Scientist: What is the target?

Colleague: It is FliS from Clostridia, a chaperone involved in flagellar secretion. The binder is a nanobody, and its site is a helical surface where acidic and nonpolar side chains mix.

Scientist: The target sequence is MADVNPYQAYLQNTVMMANHKELPALLYDGVLKFLGRAQKAIEAGEVPAAHEALIRAQEIINHLHATLDRNYEISADLAAIYEYCLRRLAEANLKKDAAIVAEVAELIKDLASTWRQAMARVGTNGAASGGS

The starting nanobody is QVQLQESGGGLVQAGGSLRLSCAVSGITVSNYRMYWYRQAPGKQRELVAIIFLEGSTNYADSAKGRFTISRDNTKNTVYLQMDNLKPEDTAVYYCNAKRRGVSYWGQGTQVTVSS

This is the structural model for those sequences.
């Protein structure tokens, strides 16, 4: 769909704008990977591994927070959620509490699903706009 | 049927206080992230406050120190206590419940703050 020359120029411009929209979903998948590692490490009593996995997850969330485009209405909601996740993961790391890790993982999964649904609509609109 | 019903809005002088209520049926408020939003005429809707499932809260900068979100699980009701109100707080205030891609909205309640 996206690979004809007039389409390629249009999709490159749309992908440059939508590239920033796709990136959060990929980063969310990374957070979920590290949260899964943290859960396994906590269950196994492997404190240094749990600590490292939680720090990695928090680093990705800090990046998501720092790169928010504050010009969009949804950015205030996302910022509040990221701040919450950071607080809860710090608490999970202090307490080695896998239930808190699971709570945050559920939130991140919901965000990832929401972004993928939004990305699917942008791709459909780009294809329709380019296809006529 | 999920229903969110806001009340407690009205006219108040600057410096005054109001308490908004959001009575909820069809869902349990402690299972959802509960939000207050507001929208002034001709402006974008903006976040005011969130209460998370575990009970911690977050506030927009414009609300910090003046507004308090809370919930009463026995009444299945969420509140917004608004103190030291300013004319720029004039807006329709909306209650909202979100979880797992689901979002429920109330109809809104008007708050008007006169100088």
């Amino acid at each position: 769909m996206a690979d004809v020359n007039p389409y390629q120029a249009y999709l490159q411009n749309t992908v440059m704008m939508a590239n920033h929209k796709e990136l959060p979903a990929l980063l969310y998948d990374g957070v979920l990977k590290f949260l899964g590692r943290a859960q396994k490490a906590i269950e196994a009593g492997e404190v240094p591994a749990a600590h490292e996995a939680l720090i990695r997850a928090q680093e990705i969330i800090n990046h998501l927070h720092a790169t928010l485009d504050r010009n969009y209405e949804i950015s205030a909601d996302l910022a509040a959620i990221y701040e919450y996740c950071l607080r809860r993961l710090a608490e999970a790391n202090l307490k080695k509490d896998a239930a808190i890790v699971a709570e945050v993982a559920e939130l991140i999964k919901d965000l990832a699903s929401t972004w993928r649904q939004a990305m699917a609509r942008v791709g459909t609109n780009g294809a329709a706009s380019g296809g006529s | 049927q999920v229903q969110l019903q806001e009340s407690g809005g009205g006219l108040v002088q600057a410096g005054g206080s109001l308490r908004l209520s959001c009575a909820v049926s069809g869902i349990t408020v402690s299972n959802y992230r509960m939000y207050w939003y507001r929208q002034a005429p001709g402006k974008q809707r903006e976040l005011v406050a969130i209460i998370f499932l575990e009970g911690s809260t977050n506030y927009a900068d414009s609300a910090k120190g003046r507004f308090t979100i809370s919930r009463d699980n026995t009444k299945n009701t969420v509140y917004l206590q608004m103190d030291n109100l300013k004319p720029e707080d004039t807006a329709v205030y909306y209650c909202n419940a979100k979880r797992r891609g689901v979002s429920y909205w109330g109809q809104g309640t008007q708050v008007t703050v006169s100088s």

What is the evidence for each mutation?

Colleague: Every structure, and every gain, loss or lack of change, is computed rather than measured. Each trial is compared with the template, the best design so far. Numbering runs sequentially along each chain, with no antibody scheme.

Scientist: What does methionine in place of Ile50 do?

Colleague: Predicted binding is reduced. Ile50, in the nanobody's CDR2, only grazes the target's Asp77 and Ala80, and the variant has no reliable pose. A compact, branched side chain may fit here better than a long, flexible one.

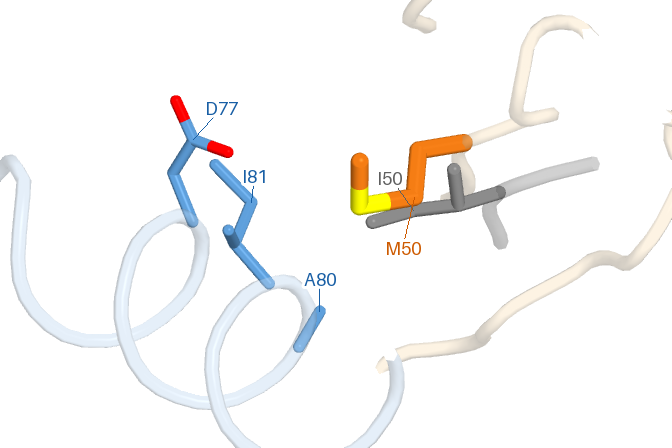
Methionine in place of Ile50 near Asp77, Ala80 and Ile81, with the old side chain gray, the new one orange and target residues blue. Dashes in these pictures mark polar contacts in a single prediction; the text goes by what most predictions agree on, which may be fewer bonds.

Scientist: And tyrosine in place of Phe52, in the same loop?

Colleague: That is predicted to diminish binding greatly. Phe52 rests against the target's Ile81 and Tyr84, whereas the variant cannot be placed with confidence. The added hydroxyl may be hard to accommodate in this nonpolar patch.

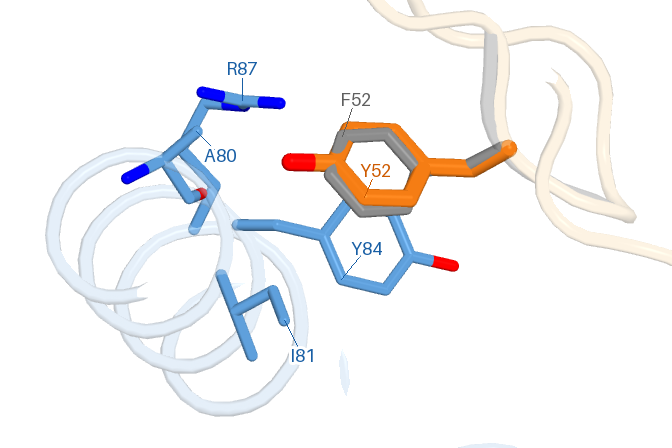
Tyrosine in place of Phe52, overlaid on the template's pose, with the target's Ala80, Ile81, Tyr84 and Arg87.

Scientist: In CDR3, what about serine in place of Lys98?

Colleague: Predicted binding is sharply reduced. Lys98 forms a salt bridge with the target's Asp77. Serine has neither the charge nor the reach for that, and no dependable pose emerges.

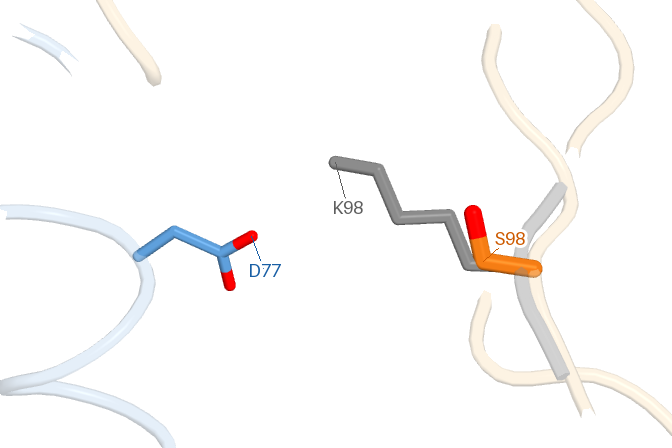
Serine in place of Lys98, overlaid on the template's pose, with the target's Asp77.

Scientist: Suppose it is aspartate in place of Lys98?

Colleague: Again predicted binding is greatly reduced, and the pose is uncertain. Aspartate would put a negative charge where lysine pairs with the target's Asp77, probably trading attraction for repulsion.

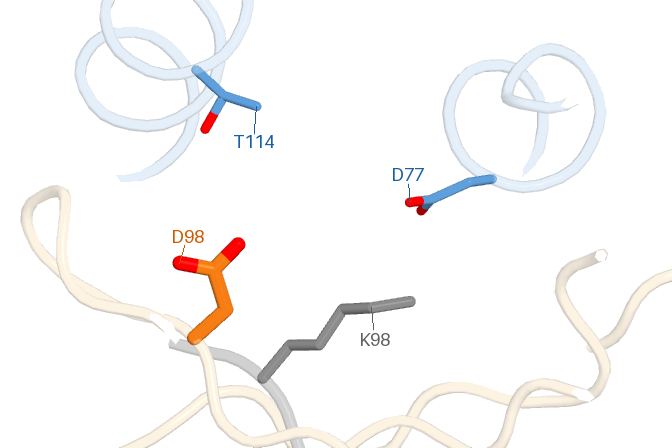
Aspartate in place of Lys98, with the target's Asp77 and Thr114.

Scientist: How does valine in place of Tyr35 fare?

Colleague: This CDR1 mutation is predicted to diminish binding. Tyr35 lightly touches the target's Asp77 and Ile81, and the variant has no trustworthy pose. The ring may fill space that valine leaves empty.

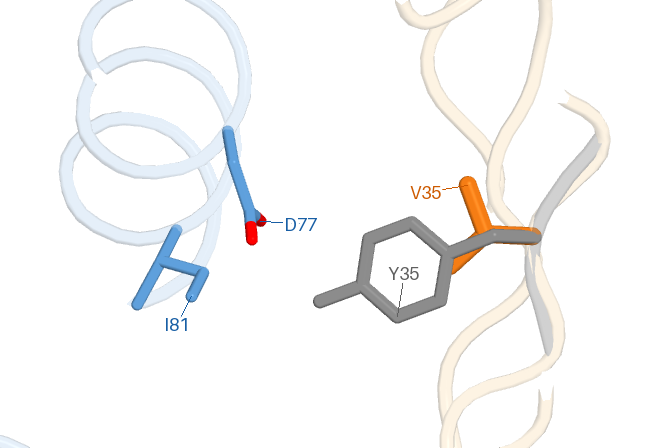
Valine in place of Tyr35, overlaid on the template's pose, with the target's Asp77 and Ile81.

Scientist: What happens with tyrosine in place of Arg99?

Colleague: Predicted binding is reduced. Arg99, in CDR3, only brushes the target's Asp110, and the variant's placement is unresolved. Losing a positive charge beside an acidic surface is a plausible cause.

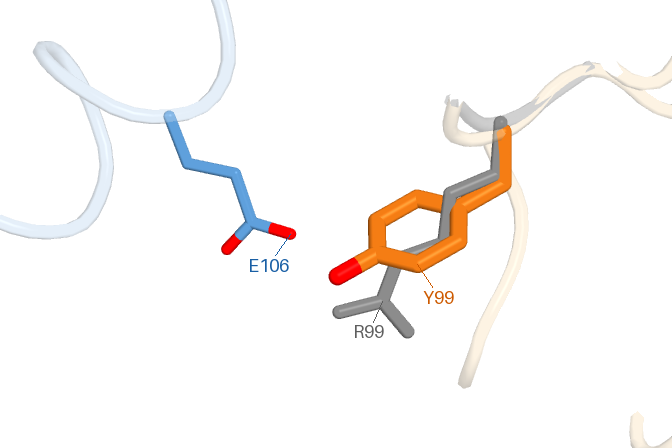
Tyrosine in place of Arg99, overlaid on the template's pose, with the target's Glu106.

Scientist: Nearby, what about aspartate in place of Gly101?

Colleague: Predicted binding is essentially unchanged. The glycine's backbone hydrogen bond to the target's Asp110 gives way to faint contact with Thr114 and Gln117. Meanwhile the nanobody's Arg100 settles against Asp110, perhaps compensating. The starting design remains the template.

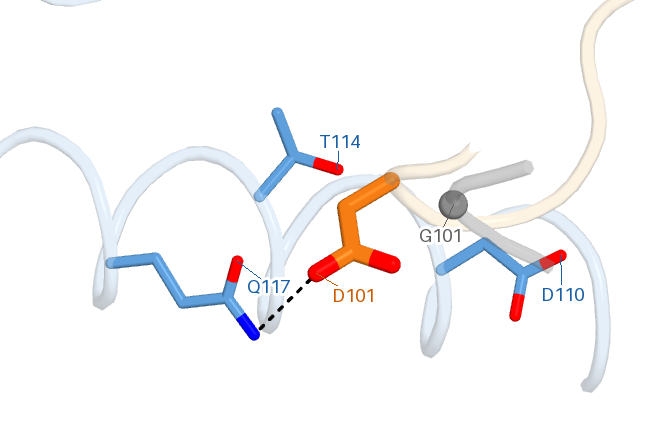
Aspartate in place of Gly101, with the target's Asp110, Thr114 and Gln117.

Scientist: Back in CDR2, what does valine in place of Phe52 do?

Colleague: It is predicted to diminish binding severely, and no convincing pose results. Valine is nonpolar but probably too short to cover the target's Ile81 and Tyr84 as the ring does.

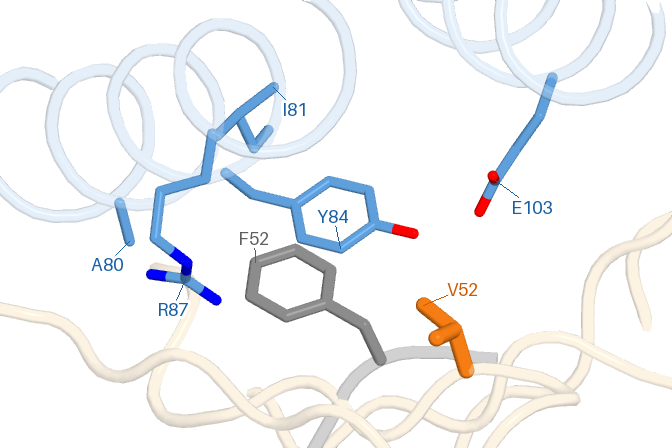
Valine in place of Phe52, with the target's Ala80, Ile81, Tyr84, Arg87 and Glu103.

Scientist: And tyrosine in place of Asn58?

Colleague: Predicted binding is improved. This CDR2 asparagine lies against the target's Ala80 and hydrogen-bonds to Glu83. Tyrosine lies against both, probably covering more of the helix with its broad ring, and the nanobody's Arg100 gains packing with the target's Glu106. Tyr58 joins the template.

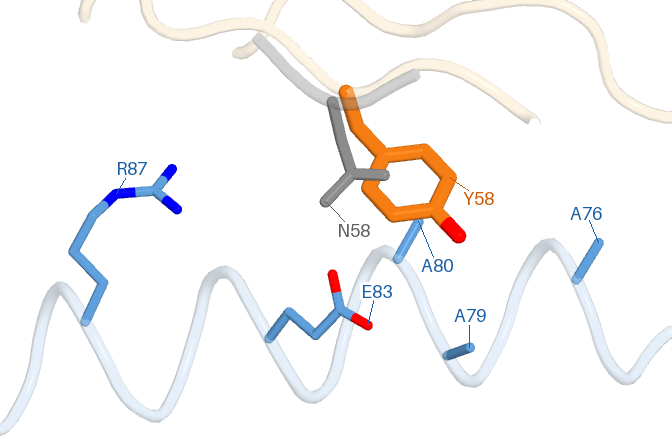
Tyrosine in place of Asn58, with the target's Ala76, Ala79, Ala80, Glu83 and Arg87.

Scientist: What follows from arginine in place of Lys98?

Colleague: Predicted binding is reduced. In the current template Lys98 has no persistent target contact, and arginine only skims the target's Asp77, so the contacts don't explain the loss. With serine and aspartate faring worse still, charge seems to help, but lysine's shape may matter too.

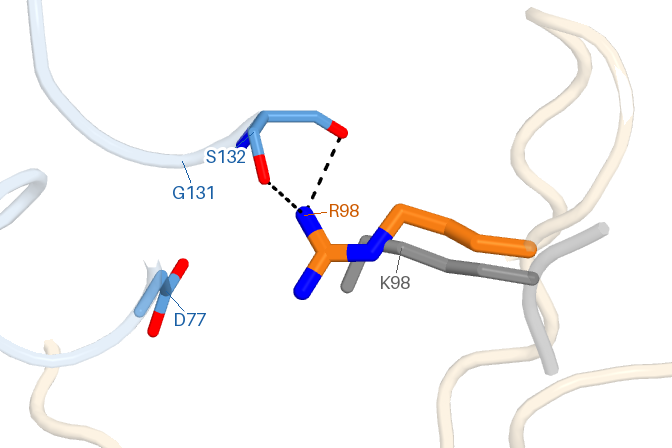
Arginine in place of Lys98, with the target's Asp77, Gly131 and Ser132.

Scientist: What about arginine in place of Glu54, in CDR2?

Colleague: That is predicted to boost binding. Glutamate lies against the target's Tyr84 and Arg88. Arginine instead hydrogen-bonds to the backbone of Ala99 and rests on Glu103, an acidic neighbor that likely suits its charge.

The pose also shifts. The nanobody's framework Arg45 gains a salt bridge with Glu73, Phe52 reaches Leu107, and Ser56 meets Tyr84. Ser56 loses its hydrogen bond to the target's Arg87, and Arg100 its packing with Glu106. The benefit may thus be spread across the interface. Arg54 is carried forward.

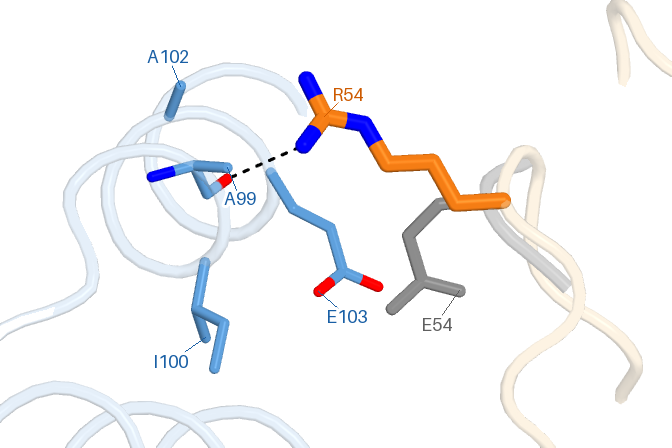
Arginine in place of Glu54, with the old binder overlaid on the new pose, beside the target's Ala99, Ile100, Ala102 and Glu103.

Scientist: How does phenylalanine in place of Arg33 turn out?

Colleague: Predicted binding is reduced. Arg33, in CDR1, packs against the target's Leu107 and forms a salt bridge with Asp110. Phenylalanine touches both but cannot pair charges, a loss that a new hydrogen bond from the nanobody's Ser56 to Tyr84 apparently fails to offset.

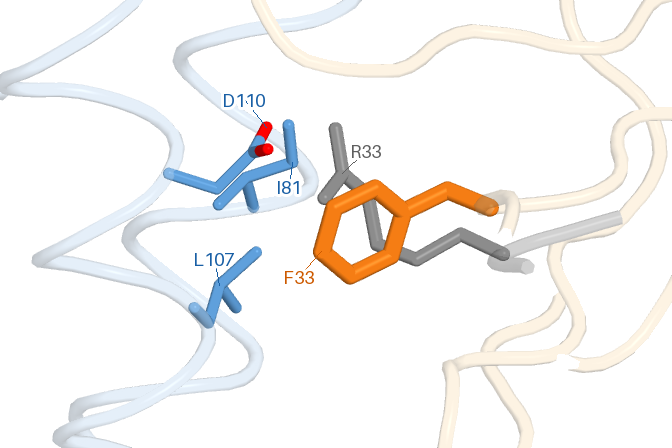
Phenylalanine in place of Arg33, with the target's Ile81, Leu107 and Asp110.

Scientist: What if we put asparagine in place of Tyr58?

Colleague: The reversal is predicted to diminish binding. Tyr58 now covers the target's Ala80 and Tyr84 and hydrogen-bonds to Glu83. Asparagine trades these for a hydrogen bond to Arg87, while the nanobody's Arg33 gains contact with Ile81. The ring's coverage seems worth more, and Tyr58 stays.

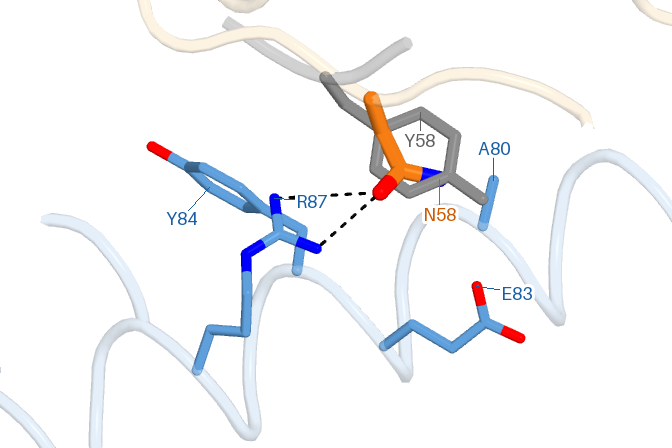
Asparagine in place of Tyr58, with the target's Ala80, Glu83, Tyr84 and Arg87.

Scientist: And lysine in place of Phe52?

Colleague: Predicted binding is greatly reduced. Phe52 here contacts the target's Ile81, Tyr84 and Leu107, and the lysine variant finds no credible pose. Burying a charge among those residues is likely costly.

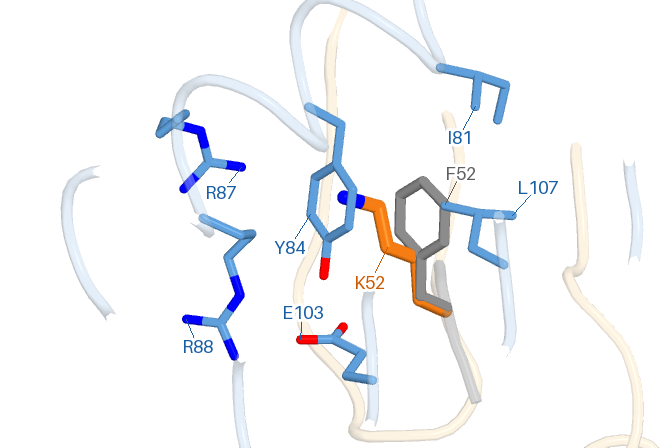
Lysine in place of Phe52, overlaid on the template's pose, with the target's Ile81, Tyr84, Arg87, Arg88, Glu103 and Leu107.

Scientist: What does glycine in place of Ser56 do?

Colleague: Predicted binding is greatly improved. This CDR2 serine sits against the target's Tyr84, which glycine hardly touches, so the contacts don't account for the gain. Glycine might relieve crowding or let the loop bend more easily. It enters the template.

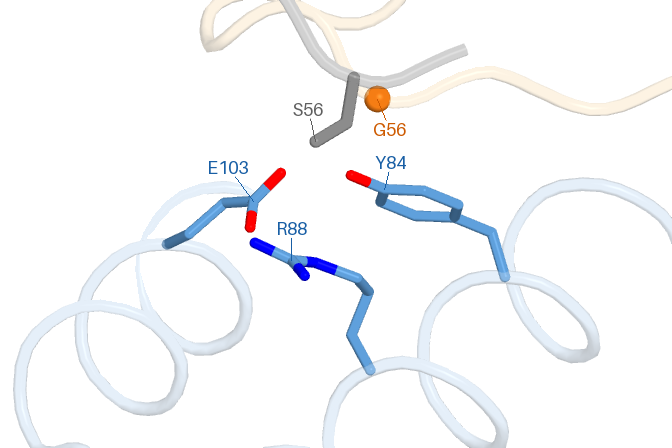
Glycine in place of Ser56, with the target's Tyr84, Arg88 and Glu103.

Scientist: Which design is best overall?

Colleague: The one carrying Arg54, Gly56 and Tyr58, all in CDR2. Its predicted binding is greatly improved over the start, and its interface is modelled with confidence.

Its sequence is QVQLQESGGGLVQAGGSLRLSCAVSGITVSNYRMYWYRQAPGKQRELVAIIFLRGGTYYADSAKGRFTISRDNTKNTVYLQMDNLKPEDTAVYYCNAKRRGVSYWGQGTQVTVSS

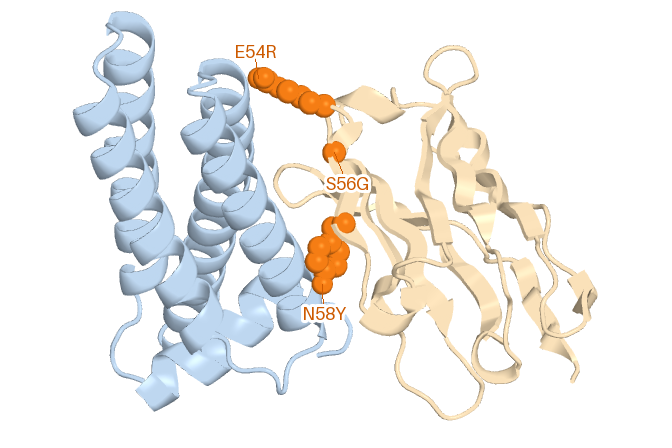
The final complex, with the target pale blue, the binder pale orange and side chains that differ from the start as orange spheres.

Scientist: So what does this target want from a binder?

Colleague: The predictions favor an aromatic center with positive charges around it. Phe52 covers the target's Ile81, Tyr84 and Leu107, while Tyr58 lies on Ala80 and hydrogen-bonds to Glu83. Tyr35 hydrogen-bonds to Asp77. In the final model Arg33 pairs with the target's Asp110, Arg45 with Glu73, and both Arg54 and Arg99 with Glu106. The backbones of Thr57, Arg100 and Gly101 add hydrogen bonds.

The predictions also favor glycine at nanobody position 56 and keeping Ile50 and Lys98, though contacts explain these less well. They argue against making Phe52 smaller, more polar or charged, shrinking Tyr35 or Tyr58, and removing the positive charge at positions 33, 98 or 99.